The target is a DUF192 domain-containing protein from Pseudomonadota.

Target sequence: MSLLFLAGPSQASEEVVRLPVEQVIVTTDRGDIAFATEIATTDETRSRGLMFRRSMGEREAMLFHWPSPRLVSMWMRNTYLSLDMLFVAADGLVVHVQANTVPQSLDVLSAGREVTAVMELVAGTAAKLGIRPGSRLKHRFFNGS

Starting minibinder sequence: QPMPEELVKLLKDLKKLGLPEEKFKYGMRRADRLIDALIEKGVDDPDEAMEFLDEKMEEQGIKNEKARKILRKAFRILVEERMKEKEEEEQ

This is the structural model for those sequences.
């Protein structure tokens, strides 16, 4: 787990409530990549997401999960970090990548099809690591296939 | 970040009324700025904040009553979210 020490606990007054962290593996043509991933599964935690975060490590992520497939609308409201968004089907398949999102944009971003999850990474991570449509997430939320 | 499902529904309702998406985005940005200013001045009651937002909607001449009701619901969601965040920061 990588922690950026720019805002040490004693000096930063920002209250960052971290969500439970689990490992999520992304399988690519170049191999498996592990991310230390905060898990957001309630309306409140999903809506807050990475809003107001000032930093995130290159192997850190947030995974938003819904119990059933739906059209998911994403935005960058109150989000300072540029991100890569992976839109993920119920079997863990990455079906769309929205790379290098614009901080604070209110544009509505979607995969154009139903998904059960979205995984957010620091912008540029998908390109650097070869994560693209066809990559697959391994985690207890997906059918283990 | 996912848009709250309630906001997604409200946006769909506004689109059915013919409100351009750019107008919705503009309104949301202005509402966020006003809410931040009210909280900075010590407003901590969502109803009080909504009175100011209602006044601003009236000043901008939003005349479609259905659109005003939908926007009001959206703004209430923003107000309550920001006041909860501010309260947590101060604890």

All structures and binding effects described here are computed predictions, and none has been measured.

## Variant 1: E88R

E88R ranks about level with the starting design, which remains the baseline. The glutamate only grazes target R48, whereas the arginine forms a salt bridge with target E44 in a shifted pose. It also brings positive charge close to target R48, which may cancel the benefit.

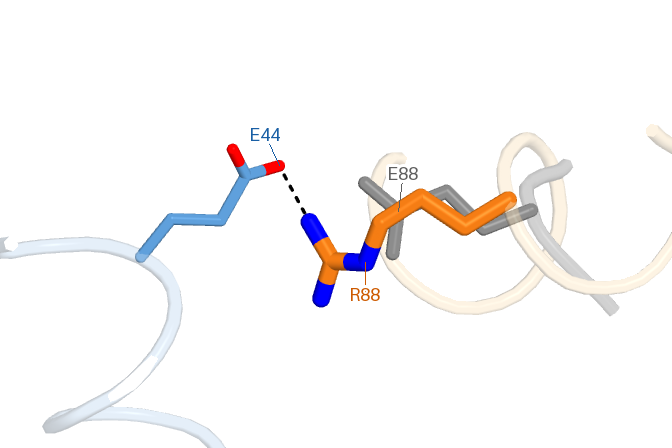
E88R near target E44, with the old binder laid onto the new pose, the old side chain gray, the new one orange and the target blue. These views use one predicted model apiece and draw its polar contacts as dashes; only those that persist from model to model count as bonds in the text.

## Variant 2: R29Q and E81M

Together, R29Q and E81M rank higher and become the baseline. On helix 2, the arginine simply rests against target L106, while the glutamine hydrogen-bonds to the backbone of target Q104 and L106. On helix 4, position 81 exchanges a salt bridge with target R77 for methionine packing against target W75 and R77. Either change could account for the gain.

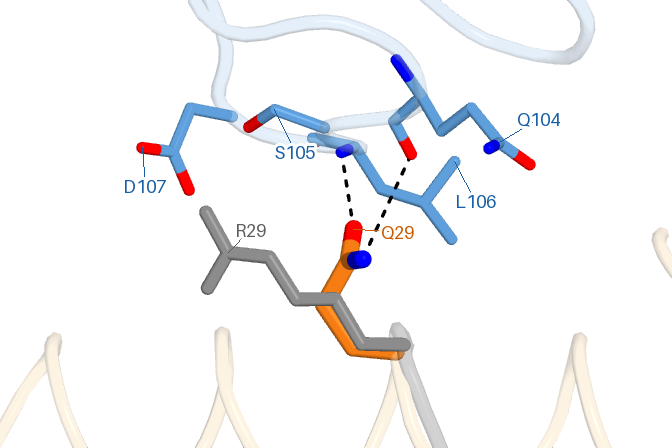
R29Q beside target Q104 to D107, with the old binder laid onto the new pose.

## Variant 3: M81D

M81D ranks lower than the baseline. Aspartate restores a salt bridge from this position to target R77 but gives up the contact with target W75, and binder E85 loses its own bridge to that arginine. A long nonpolar side chain appears more useful here than a charge partner.

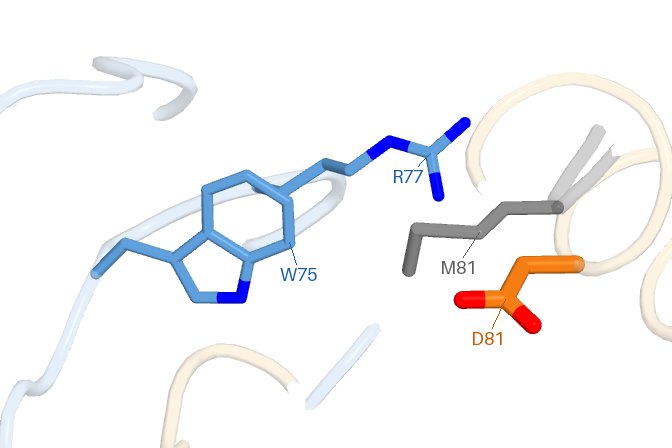
M81D with target W75 and R77.

## Variant 4: P2Y, Y26K, Q29E and R30K

The combination of P2Y, Y26K, Q29E and R30K ranks lower. In the N-terminal loop, tyrosine gains a backbone hydrogen bond with target R46 but loses proline's contact with target F64. Glutamate at 29 lacks the glutamine's bonds to the target backbone, plausibly because a carboxylate cannot donate hydrogen bonds. Positions 26 and 30 make no lasting target contact before or after.

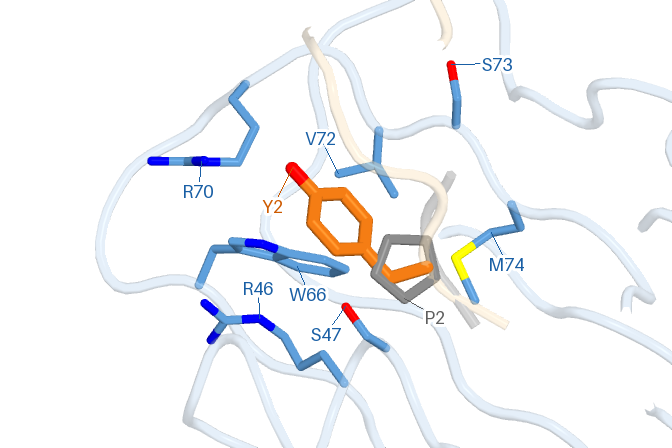
P2Y among target R46, W66, V72 and M74.

## Variant 5: M81A

With M81A, the design ranks lower. Alanine no longer reaches target W75 and only brushes target R77, and binder Q29 loses its bonds to the target backbone. Since this substitution adds no charge, the result suggests that methionine's packing matters in itself.

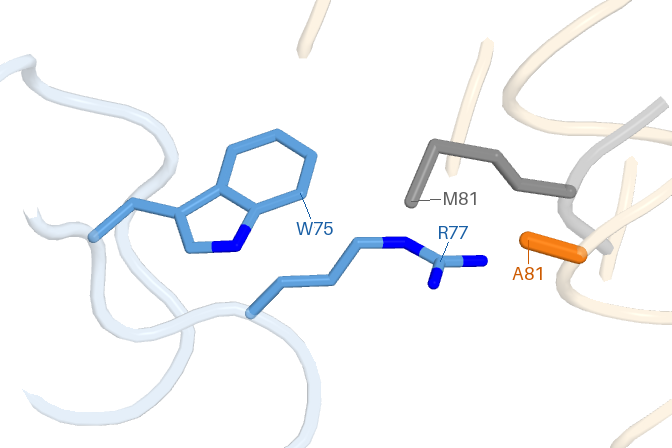
M81A beside target W75 and R77.

## Variant 6: P2Y

On its own, P2Y also ranks lower. Proline lies against target R46, F64, W66 and M74. Tyrosine adds hydrogen bonds to target R70 and the R46 backbone, but leaves F64 and M74 as the pose shifts. The large ring probably fits this site poorly despite its extra bonds.

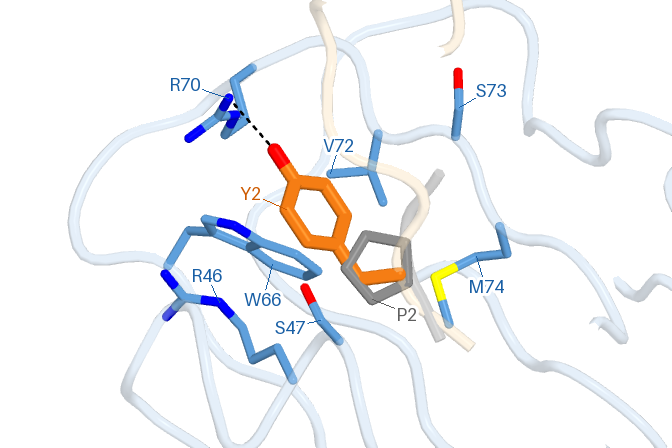
P2Y near target R46, W66, R70 and M74.

## Variant 7: Q1L and E5G

Q1L with E5G ranks below the baseline. Leucine keeps the backbone pairing with target W75 and reaches target F64, but cannot reproduce glutamine's side-chain hydrogen bonds to target T79 and the R77 backbone. Glycine removes only a faint contact with target R70, though it may also loosen the start of helix 1.

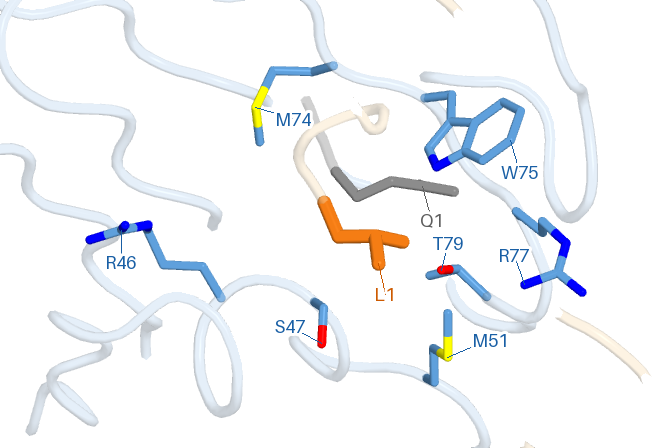
Q1L among target S47, M51, W75, R77 and T79.

## Variant 8: Q1I and M3H

A much lower rank follows from Q1I and M3H. Isoleucine likewise forfeits the hydrogen bonds to target R77 and T79. Histidine preserves methionine's backbone pairing with target S73, but sets a polar ring against the nonpolar target W75 and V108. Both changes may mismatch their surroundings, and their effects cannot be separated.

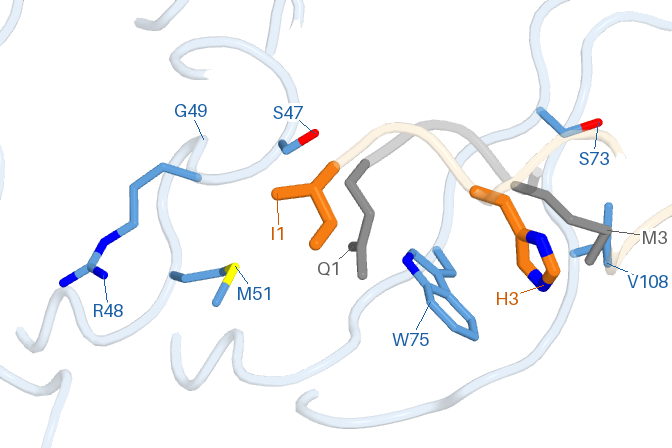
Q1I and M3H with target G49, M51, S73, W75 and V108.

## Variant 9: L7F, V8I, L11I and R82L

The variant carrying L7F, V8I, L11I and R82L ranks far lower. The helix 1 substitutions change little directly, although binder I8 sits more firmly against target S73. Leucine at 82 removes a like-charge approach to target R77, but also a hydrogen bond to target N78. The pose shifts, binder Q29 loses its bonds to the target backbone and binder L78 leaves target W75, suggesting a wider disturbance.

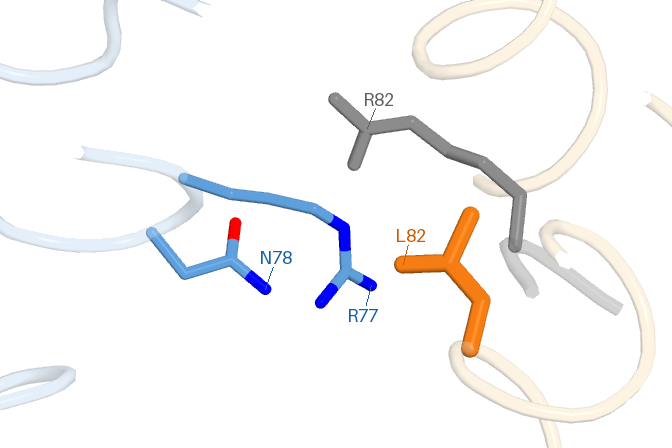
R82L beside target R77 and N78.

## Variant 10: M28I and E85Q

M28I and E85Q together rank well below the baseline. Isoleucine makes fuller contact with target L106 than methionine does, yet neighboring binder Q29 loses its bonds to that loop. Glutamine at 85 gives up a salt bridge with target R77 and a hydrogen bond to target N78. Neither substitution is isolated as the cause.

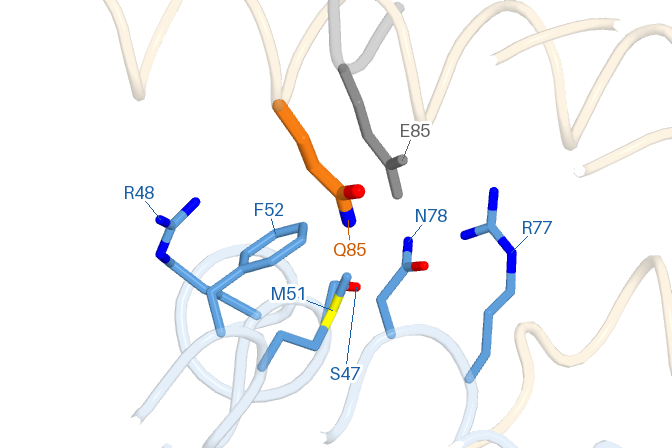
E85Q near target S47, R48, R77 and N78.

## Variant 11: Q1M, P2R, Q29R and E85K

Combining Q1M, P2R, Q29R and E85K gives a far lower rank. Methionine lacks the hydrogen bonds of binder Q1 to target R77 and T79, arginine at 29 only skims target L106, and lysine at 85 finds no stable partner. Arginine at 2 lies against target R46. The pose shifts, and the added positive charge may be unwelcome on this arginine-rich surface.

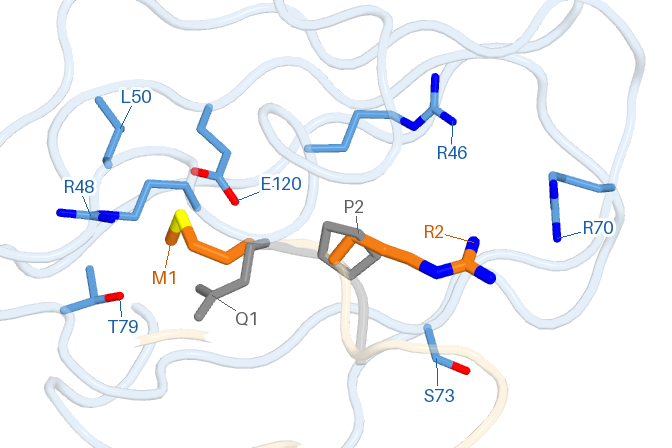
Q1M and P2R with target R46, L50, T79 and E120.

## Variant 12: Q1T, M3I, M28Y and R82E

Q1T, M3I, M28Y and R82E rank lower as a set. Tyrosine at 28 gains a hydrogen bond to the target L106 backbone, glutamate at 82 pairs with target R77, and isoleucine at 3 keeps methionine's contacts. However, the short threonine bonds to target W75 instead of R77 and T79, and binder Q29 loses its bonds to the target backbone. These losses may outweigh the gains.

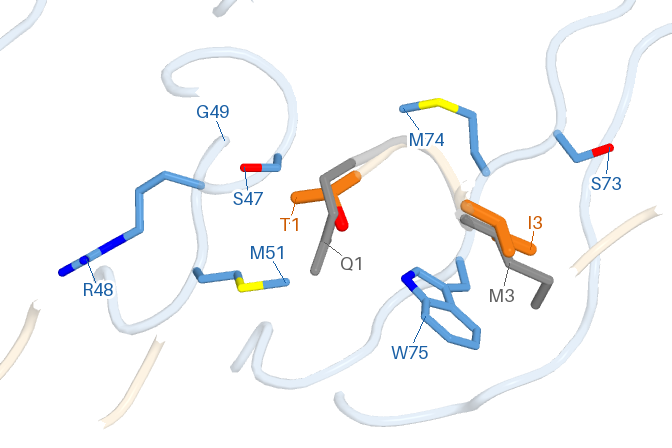
Q1T and M3I near target G49, M51, S73 and W75.

## Variant 13: F75Y

F75Y ranks higher and is carried forward as the baseline. Neither phenylalanine nor tyrosine at this helix 4 position has a persistent contact with the target. The contacts do not explain the gain, which may arise within the binder itself.

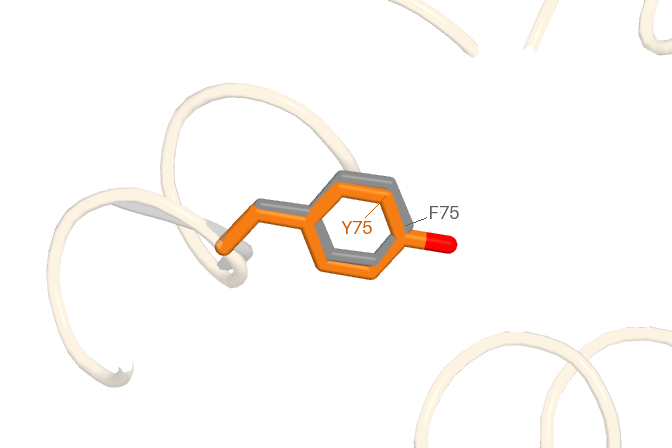
F75Y with the old binder laid onto the new pose and no target residue close enough to draw.

## Variant 14: M3F, V8L, Q29H and M81D

With M3F, V8L, Q29H and M81D, the design ranks much lower. Phenylalanine adds contact with target M74, and leucine reaches target V108. Histidine, however, loses the bonds to the target Q104 and L106 backbone, and aspartate again abandons target W75. M81D ranks lower alone, so it probably contributes here.

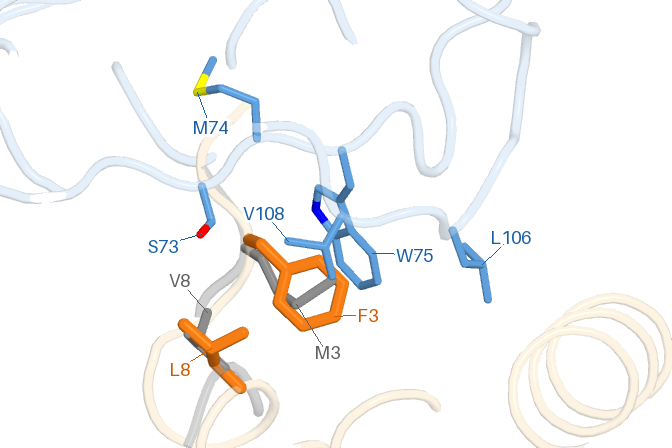
M3F and V8L beside target S73, M74, W75 and V108.

## Variant 15: P2E, A37E, E40D and E85Q

P2E, A37E, E40D and E85Q rank higher, forming the new baseline. Glutamate at 2 gives up proline's contacts with target F64 and M74, but gains a salt bridge and backbone pairing with target R46, plus a hydrogen bond to target W66. Glutamine at 85 trades target R77 and N78 for F52, while positions 37 and 40 remain without steady target contacts.

Tyrosine and arginine at 2 make the same backbone pairing in lower-ranked variants, so charge complementarity is a likelier explanation, though P2E is never tested alone. E85Q also appears in the much lower-ranked variant 10, leaving its role uncertain.

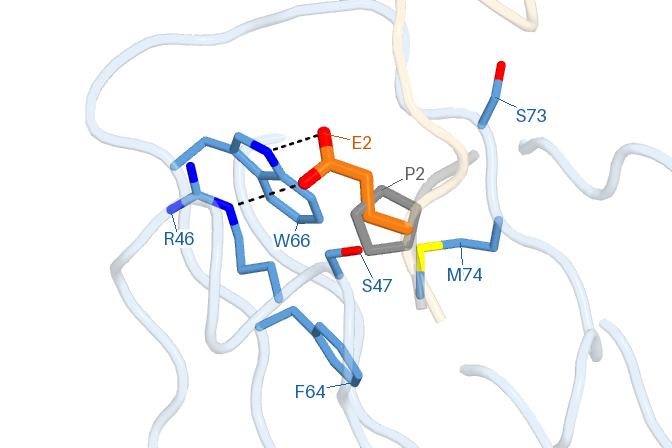
P2E among target R46, F64, W66 and M74.

## Variant 16: D36S and R82I

The pair D36S and R82I ranks far lower. Serine loses the aspartate's marginal contacts with target N78 and Q104, and isoleucine leaves target F52, which the arginine lies against. Binder R33 also loses its hydrogen bond to target Q104, and binder L78 separates from target W75. These indirect losses may help explain the drop.

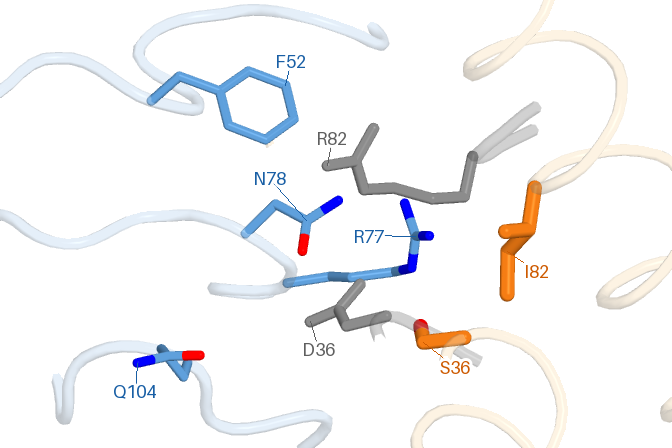
R82I and D36S with target F52, R77, N78 and Q104.

## What the predictions favor

The best design overall is variant 15, which ranks far higher than the start and has a confidently predicted interface. It carries P2E, R29Q, A37E, E40D, F75Y, E81M and E85Q.

Final sequence: QEMPEELVKLLKDLKKLGLPEEKFKYGMQRADRLIDELIDKGVDDPDEAMEFLDEKMEEQGIKNEKARKILRKAYRILVEMRMKQKEEEEQ

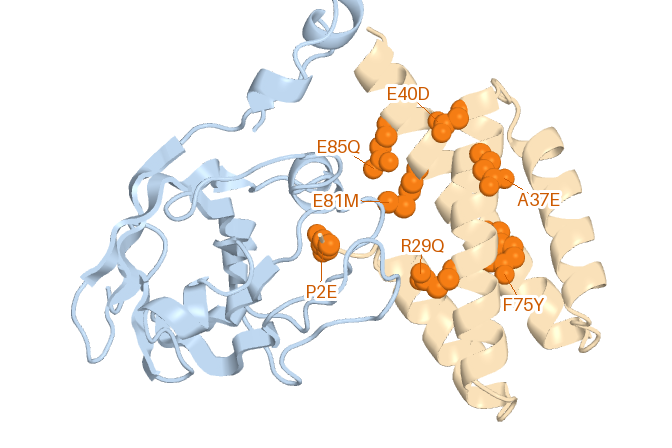
The final complex, with the target pale blue, the binder pale orange and side chains that differ from the start as orange spheres.

The predictions favor an N-terminal loop that pairs its backbone with target W75, R46 and S73. Binder position 1 seems to need glutamine's reach and polarity, with target L50 and E120 as its final hydrogen-bond partners. Every replacement ranks lower, although always alongside other substitutions. Position 2 does best with glutamate facing target R46 and W66.

Target W75 calls for nonpolar cover, supplied by binder M3, P4, L7, L78 and M81. The clearest evidence is at 81, where methionine outranks both alanine and aspartate. The target loop from Q104 to L106 is best met by glutamine at binder position 29, which can hydrogen-bond to its backbone. Around these sites, binder K25 pairs with target D107, binder D32 with target R77, and binder E88 and E89 with target R48, while binder R82 and Q85 lie against target F52. Tyrosine is preferred to phenylalanine at binder position 75, for reasons the interface does not reveal.

The predictions argue against tyrosine at binder position 2 and short side chains at 81. More tentatively, they disfavor replacing binder Q1, Q29 or R82, or adding positive charge near the target's arginines. A new local contact often fails to raise the rank when packing around target W75 or the hydrogen bonds of binder Q29 are lost with it.